Client: The target is CheC, an inhibitor of MCP methylation from Bacillota, possibly just one domain of it: MKFSNSEIDVLREIGNIGVGNAATALASLLQAKVSIKLPRVAFLELEEAIESIGGLEQPVVCVNLQVGGDISATLLFIFDQESACALVELLLDREKGTVTALDEMGRSVVMEIGNILTGSFTGAIATMTGLRLVPSVPVLAHDMLGALFTDSVASSGYLDERVLCIQTSFLGAFNQDQVDSHMILLPDIDSLDHLFEALGVAAAG

The starting minibinder is: MRRLTEKVFKLFFKLALAFYKKYKENPDSEEALDRAKGIAILLMDVVDDPDVVLEVIEELFGEDIPEFVLEAYEEYKQ

Predicted structure:
């Protein structure tokens, strides 16, 4: 599917609202130790999106959410492994460089952030479209980046040449360390058409 | 019913090659070979277009097709 300028603008608005809602919801978890920056929303060629995260072989930590109901899609909230560890260091007041793998507490922190972000994005879609969305319980995955996409292909049988990529950053309050993350929307076939129809925007076809 | 474009198929077939490369570097890693085969079979099944499958295999390997790719193709064609 190819996207018109109107479709891109709508998805950017959804992303901005979702991240704004997430910033509010994350405030108590982040407790001024870390701030979330305004997101960068873009439609990218799939290969370009993969390279922006670190490539097919990049080890990542991902919070995976399935969305059903009036549309069907997968949301992937992704940190590379080093970024996930750095964020845990910032939030749990660990000494820099000492978190080399996520323990149970670190995984719980990453899961909670991912749950809030994916929930807020899903909520923004539902609010703007009026569609009924049924999110799954999120799952934490640790694998090569490319394997996450093949898991999505296994479940849906579909993957577009272009993806919606929402890049967010977490900034440490004292040291200005920056941790980048990505949220990727993988809609099932026809789901973006349904979303755009609900908003009165014709799909490029 | 559902499908991948040739471009997407080719891109993710390279992931199968990444696991195969790990196997070649450490042949005791049977898991890496199993993942390479599994990914190849999945992608062939989903695209389900023998002309696309064969075209990408030809482009990537020419005449030097790895055994795991031949095995995946045979399983896909069943």
């Amino acid at each position: 599917m190819k996207f018109s300028n109107s479709e891109i603008d709508v998805l950017r608005e959804i992303g901005n609202i979702g991240v704004g809602n997430a910033a509010t919801a994350l405030a108590s978890l982040l407790q001024a130790k870390v701030s979330i920056k305004l997101p960068r929303v873009a439609f990218l060629e799939l290969e370009e999106a993969i390279e922006s995260i670190g490539g097919l072989e990049q080890p990542v930590v991902c919070v995976n959410l399935q969305v059903g109901g009036d549309i069907s899609a997968t949301l992937l909230f992704i940190f590379d492994q080093e970024s996930a560890c750095a964020l845990v260091e910032l939030l749990l007041d660990r000494e820099k460089g000492t978190v080399t793998a996520l323990d149970e507490m670190g995984r719980s922190v990453v899961m909670e952030i991912g749950n809030i972000l994916t929930g807020s994005f899903t909520g923004a879609i539902a609010t703007m479209t009026g569609l009924r969305l049924v999110p799954s319980v999120p799952v934490l995955a640790h694998d090569m980046l490319g394997a996450l996409f093949t898991d999505s292909v296994a479940s849906s049988g579909y993957l577009d040449e272009r993806v919606l990529c929402i890049q967010t950053s977490f900034l440490g309050a004292f040291n200005q360390d920056q941790v980048d993350s990505h949220m990727i929307l993988l809609p099932d076939i026809d789901s973006l058409d349904h979303l755009f129809e609900a908003l009165g925007v014709a799909a490029a076809g | 019913m559902r499908r991948l474009t040739e471009k997407v198929f080719k891109l993710f077939f390279k992931l199968a090659l990444a696991f195969y490369k790990k196997y070649k570097e450490n042949p005791d890693s049977e898991e890496a070979l199993d993942r390479a085969k599994g990914i190849a079979i999945l992608l062939m099944d989903v695209v389900d277009d023998p002309d696309v499958v064969l075209e990408v295999i030809e482009e990537l390997f020419g005449e030097d097709i790895p055994e795991f790719v031949l095995e995946a193709y045979e399983e896909y064609k069943q």

Where does it sit?

Consultant: Its first two helices lie against a target helix bearing G146, A147, F149, T150, D151, V153 and A154. Around that are the target's L46, strand residues D143 and M144, and loop residues E57, L159 and E161. Every structure and change in binding here is computed, not measured. Edited residues are always the binder's, the residues they touch are the target's, and each candidate is compared with its parent, the best design so far.

Client: In the first helix, K7 forms a salt bridge with E45 and touches E161, while L15 rests on M144, G146 and A147. Does K7N with L15T tend to improve or spoil binding?

Consultant: It is predicted to improve it, and becomes the parent. N7 loses the bridge, T15 keeps G146 and A147, and the binder's L11 gains F149 and T150. A smaller residue at 15 may let the helices settle together, though neither edit is isolated.

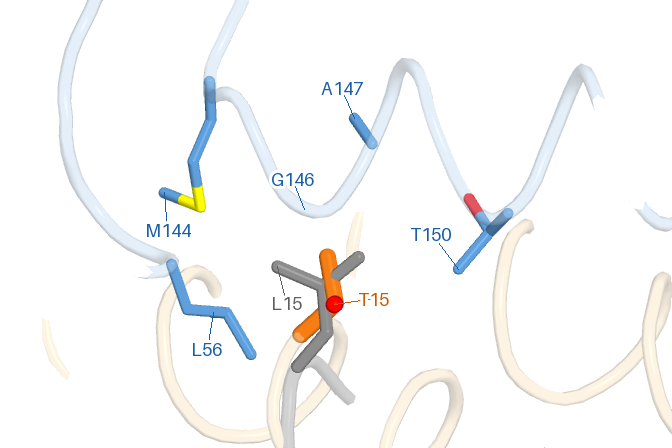
L15T beside target G146 and A147, with the old side chain gray, the new orange and target residues blue. Here and below, any dashes link polar atoms that lie close in one sampled model; a bond that most other predictions lack is treated as absent in the text.

Client: R2 grazes Y158, and R35, in the second helix, pairs with D143. Is R2V with R35Y worse at binding than the parent?

Consultant: Yes, far worse in the prediction, with no reliable placement on the target. Tyrosine cannot replace arginine's charge, which may matter beside an aspartate.

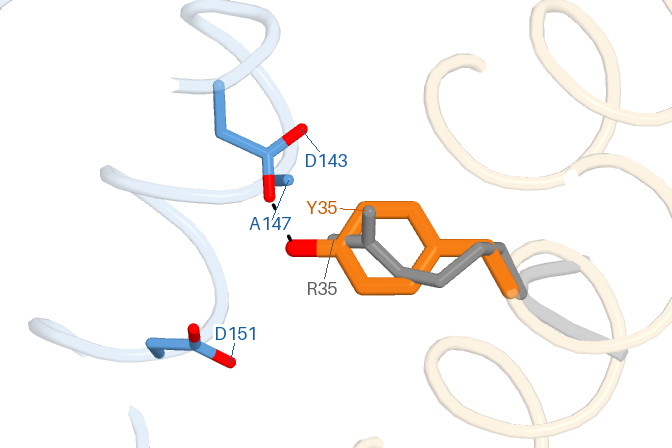
R35Y near target D143 and D151.

Client: L11 lies against F149 and T150, F12 against T150 and V153, and I39 skims A147 and T150. What affinity change is expected for L11E, F12Y and I39M?

Consultant: A large predicted decrease, and the docking becomes uncertain. Burying a charge at 11 is a plausible cause.

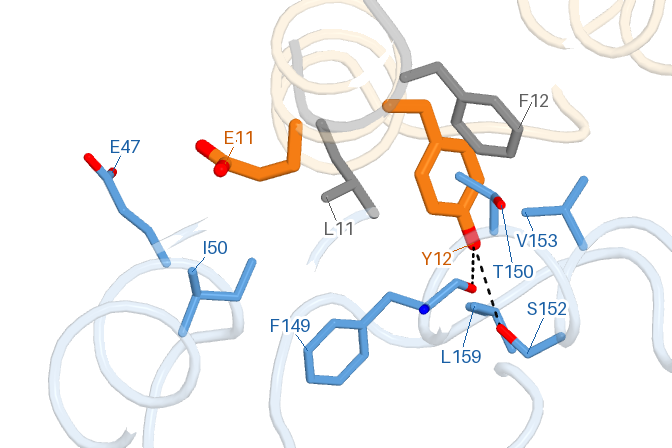
L11E and F12Y near target F149, T150 and V153.

Client: Take L11M, again at F149 and T150, with A18G, where alanine meets E57 and M144. Stronger or weaker?

Consultant: Much weaker, as modelled, with no dependable arrangement. Methionine is more flexible than leucine and glycine can destabilize a helix, so either could contribute.

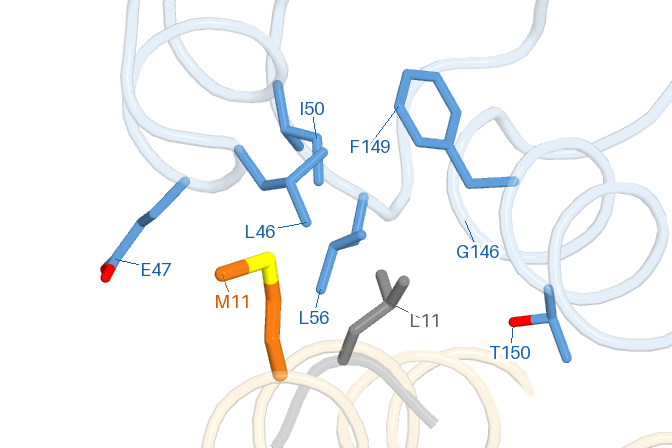
L11M near target L46, F149 and T150.

Client: T5, just before the first helix, touches E161. V8 brushes L46 and V153, and K14 brushes E47 and L56. Are T5S, V8I and K14D harmful or helpful?

Consultant: Helpful, by prediction, so this is the new parent. S5 hydrogen-bonds to E161, I8 reaches L159, and D14 only grazes L56. The added bond and nonpolar contact may both help, but the credit belongs to the set.

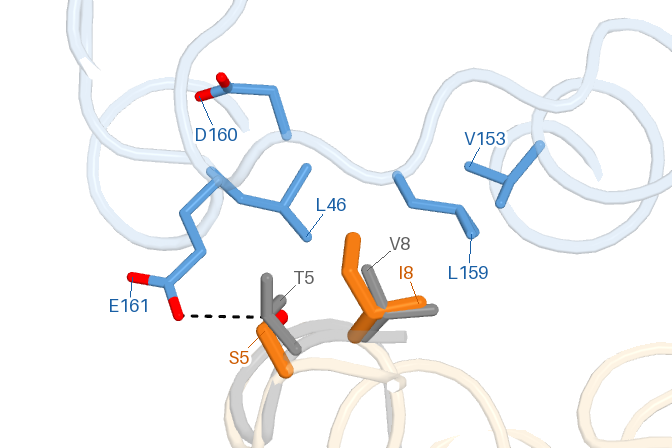
V8I and T5S near target L159 and E161.

Client: R3 hardly reaches L159, while F19 covers M144 and A147. Would R3E with F19E improve or spoil binding?

Consultant: It is predicted to spoil it badly, leaving no trustworthy complex. Glutamate probably suits that nonpolar patch poorly, and both edits add negative charge facing an acidic site.

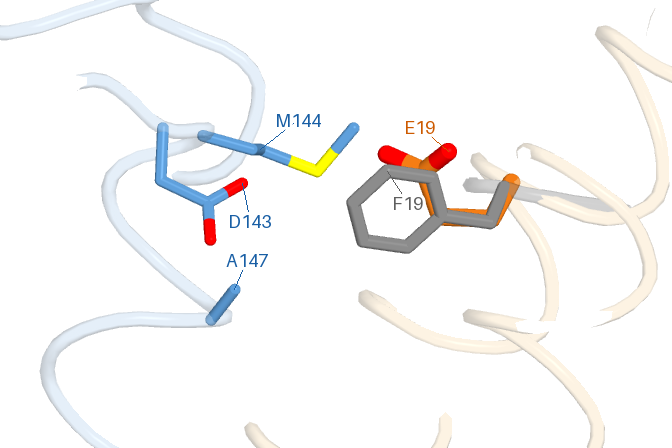
F19E near target M144 and A147, with the candidate laid onto the parent's pose.

Client: N7 now hydrogen-bonds to E161, L17 has no lasting contact, and L42 sits on A154. Is the N7K, L17F, L42Q candidate worse?

Consultant: No, the predictions are comparable, and the parent stays. K7 touches E161 without the bond, F17 remains uninvolved, and Q42 keeps A154 while hydrogen-bonding to D151. Gains and losses may cancel.

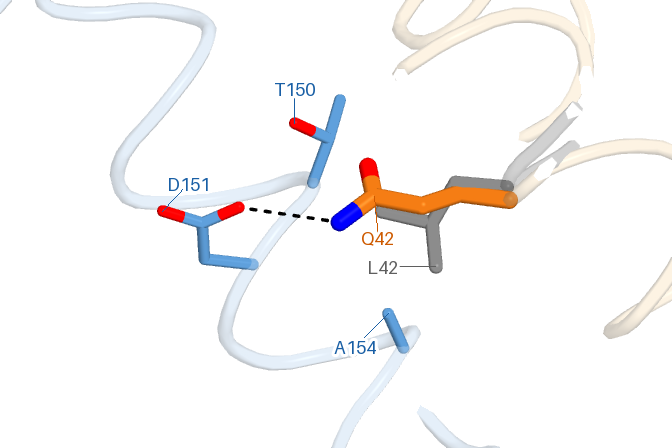
L42Q near target D151 and A154.

Client: What change is expected if the same L17F and L42Q come with K24E, where lysine has no regular target partner?

Consultant: None to speak of in computed affinity. Q42 again bonds to D151, while F17 and E24 stay off the target. Position 42 apparently tolerates a neutral polar group.

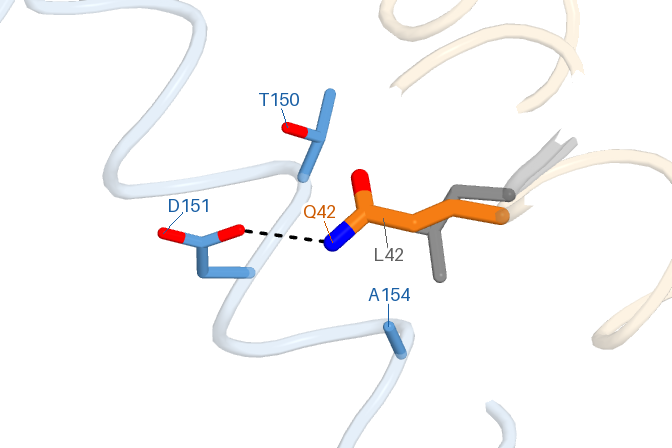
L42Q beside target T150, D151 and A154.

Client: I8 leans on L159, and F12 on T150 and V153. Is binding stronger or weaker with I8A and F12Q?

Consultant: Far weaker in the model, and the binder shifts. A8 loses its contact, and Q12 hydrogen-bonds to T150 but leaves V153. The bond seems poor compensation for the lost nonpolar packing.

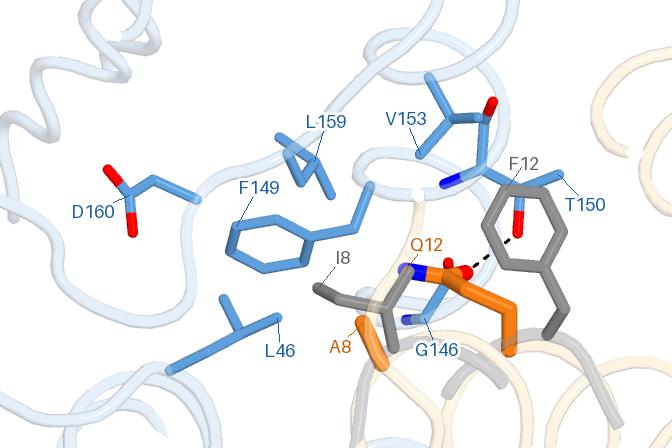
F12Q and I8A near target T150, V153 and L159.

Client: K21 makes a salt bridge with E57, and L42 contacts A154. Is K21G with L42I harmful or helpful?

Consultant: Very harmful to the predicted complex. The bridge disappears, I42 touches T150 instead, and the binder's N7 lets go of E161. Lost charge pairing, a looser helix or isoleucine's different branching could each be responsible.

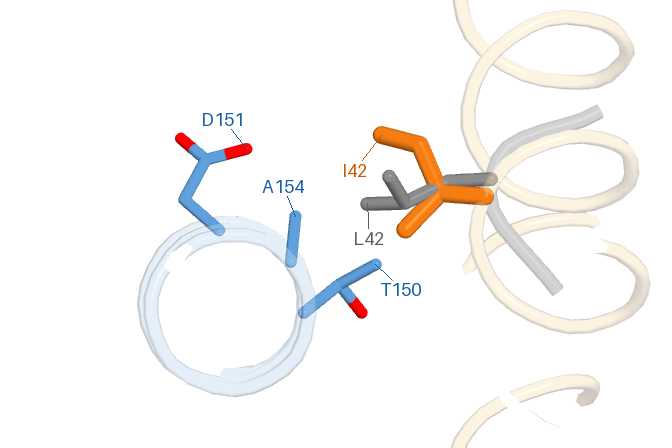
L42I near target T150 and A154.

Client: F12 rests on T150 and V153, and K22 on M144. Does F12Y with K22F tend to improve binding or spoil it?

Consultant: It tends to spoil predicted binding. Y12 keeps both contacts and hydrogen-bonds to the backbone of T150 and A154, while F22 loses M144. That loss may matter, as may the cost of stripping water from the hydroxyl.

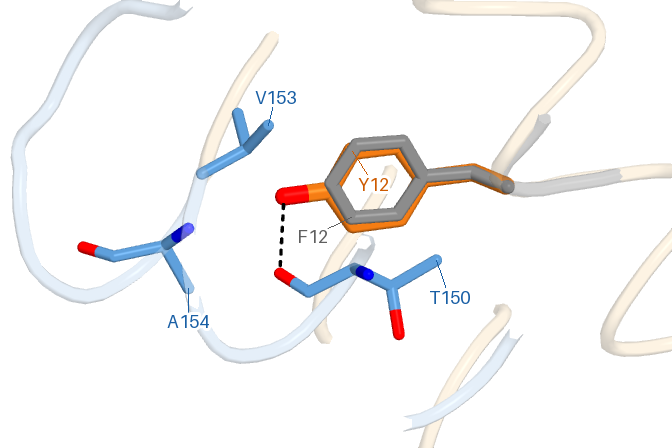
F12Y near target T150, V153 and A154.

Client: N7 bonds to E161, and L70, in the fourth helix, has no stable target contact. Is N7R with L70I worse than the parent?

Consultant: No, they are computed to be comparable, so the parent stands. R7 bridges to E45 and E161, and I70 stays clear. Salt bridges at this edge may gain little over interactions with water.

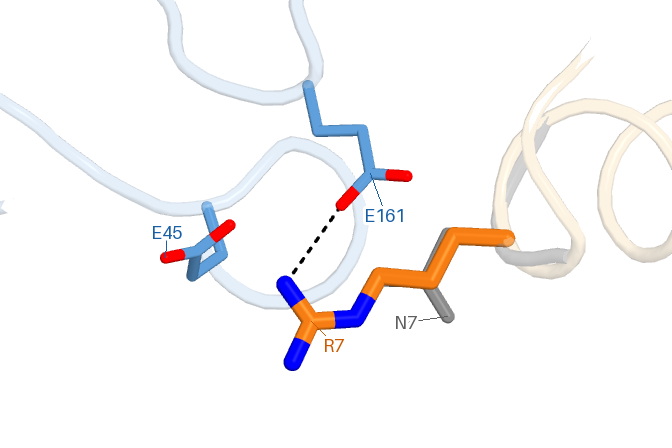
N7R near target E45 and E161.

Client: F12 touches T150 and V153, I39 skims A147 and T150, and L42 meets A154. What is expected from F12N, I39L and L42R?

Consultant: A steep drop in predicted affinity. N12 hydrogen-bonds to T150, L39 packs there, and R42 pairs with D151. Yet position 12 loses V153, and the binder's S5 loses its bond to E161. The new polar contacts probably cannot replace the ring.

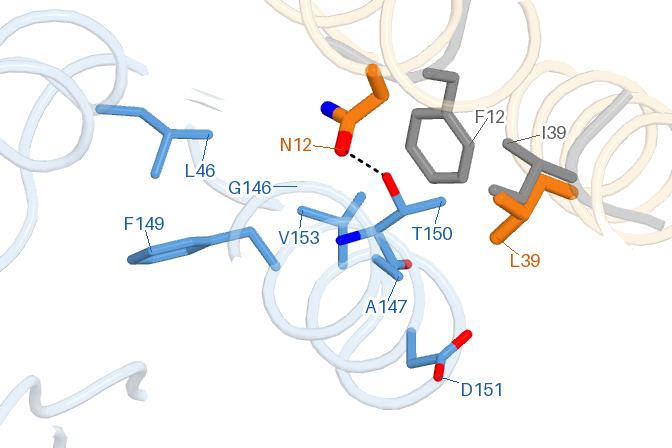
F12N and I39L near target T150, D151 and V153.

Client: Stronger or weaker for I8V and F12Y, where I8 touches L159 and F12 touches T150 and V153?

Consultant: Weaker, the model says. V8 loses L159, and Y12 makes the same backbone bonds as before. Tyrosine is common to both setbacks, which casts suspicion on it, although it never appears alone.

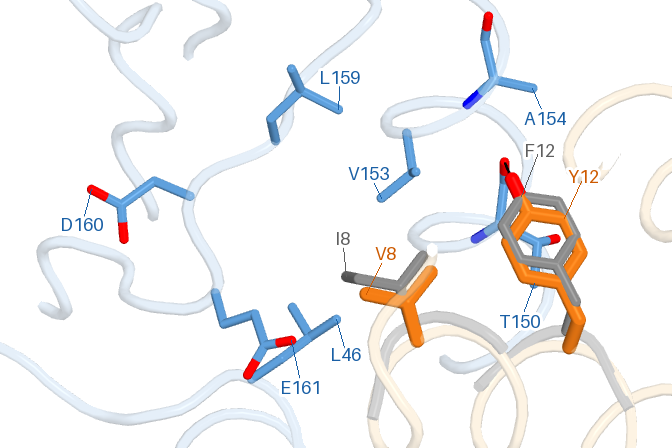
F12Y and I8V near target T150, V153 and L159.

Client: T15 sits over G146 and A147, between F12 on T150 and V153 and F19 on M144 and A147. Are F12H, T15K and F19M harmful or helpful?

Consultant: Severely harmful by prediction, with no convincing docking. A long, charged lysine may not fit against the target helix, but both phenyl rings are gone too.

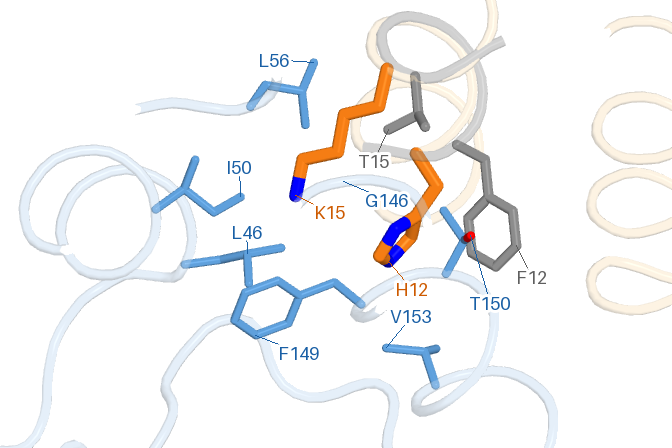
T15K and F12H near target G146, T150 and V153, with the candidate laid onto the parent's pose.

Client: Starting from those same contacts at 15 and 19, would T15V with F19V improve or spoil binding?

Consultant: It spoils modelled binding greatly. V15 adds L56 and T150, while V19 keeps only M144 and the binder's L11 loses F149. Valine may be too small at 19, though the contacts alone don't explain so large a drop.

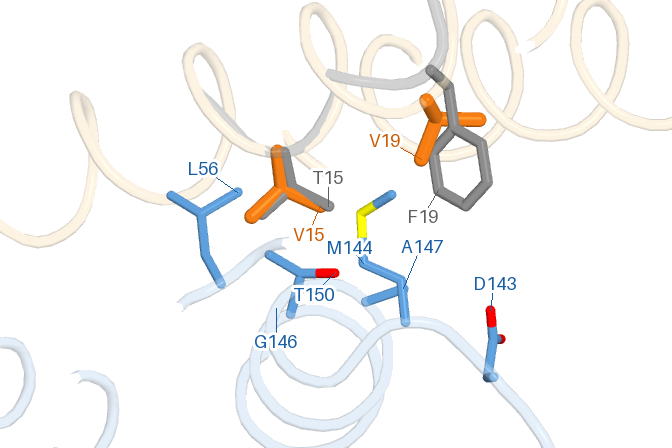
T15V and F19V near target M144, A147 and T150.

Client: E6 grazes E161, D14 grazes L56, and F12 lies on T150 and V153. Is the E6N, F12N, D14E candidate worse?

Consultant: Yes, predicted to be far worse. N6 has no lasting contact, E14 rests on L56, and N12 keeps only a hydrogen bond to T150. The binder's L11 also loses F149 and T150, suggesting that the ring supports its neighbor's packing.

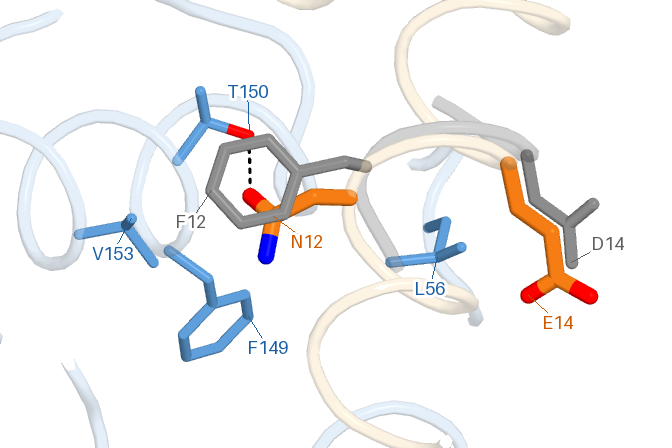
F12N and D14E near target L56, T150 and V153.

Client: Which design comes out best?

Consultant: The one carrying T5S, K7N, V8I, K14D and L15T. It is predicted to bind far better than the start, with a confidently modelled interface: MRRLSENIFKLFFDTALAFYKKYKENPDSEEALDRAKGIAILLMDVVDDPDVVLEVIEELFGEDIPEFVLEAYEEYKQ

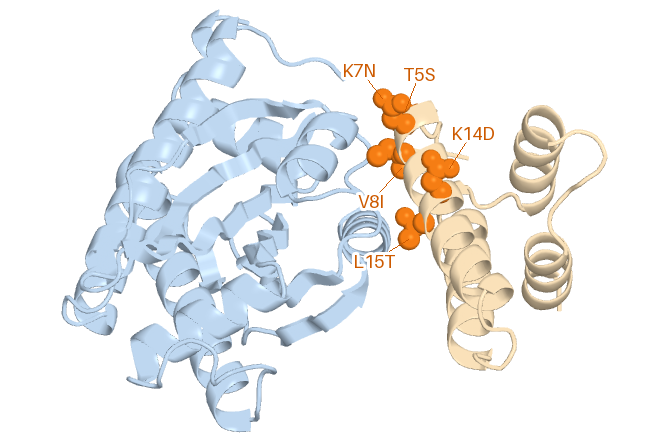
The final complex, with the target pale blue, the binder pale orange and side chains that differ from the start as orange spheres.

Client: So what does this target want from a binder?

Consultant: The predictions favor a nonpolar face on the binder's first helix: I8 against target L159, L11 against L46, F149 and T150, F12 against T150 and V153, and F19 against M144 and A147. Between those rings, they favor a compact threonine at 15, over target G146 and A147.

At the rim, they favor a hydrogen-bonding S5 by target E161, and positive K21 and R35 opposite E57 and D143. Binder position 7 appears to accept asparagine, lysine or arginine, and 42 leucine or glutamine.

They disfavor charges in the nonpolar face, smaller residues at 8 or 19, glycine at 18 or 21, and trading F12 for hydrogen bonds. Since the edits come in groups, each preference is an inference, with F12 the best supported.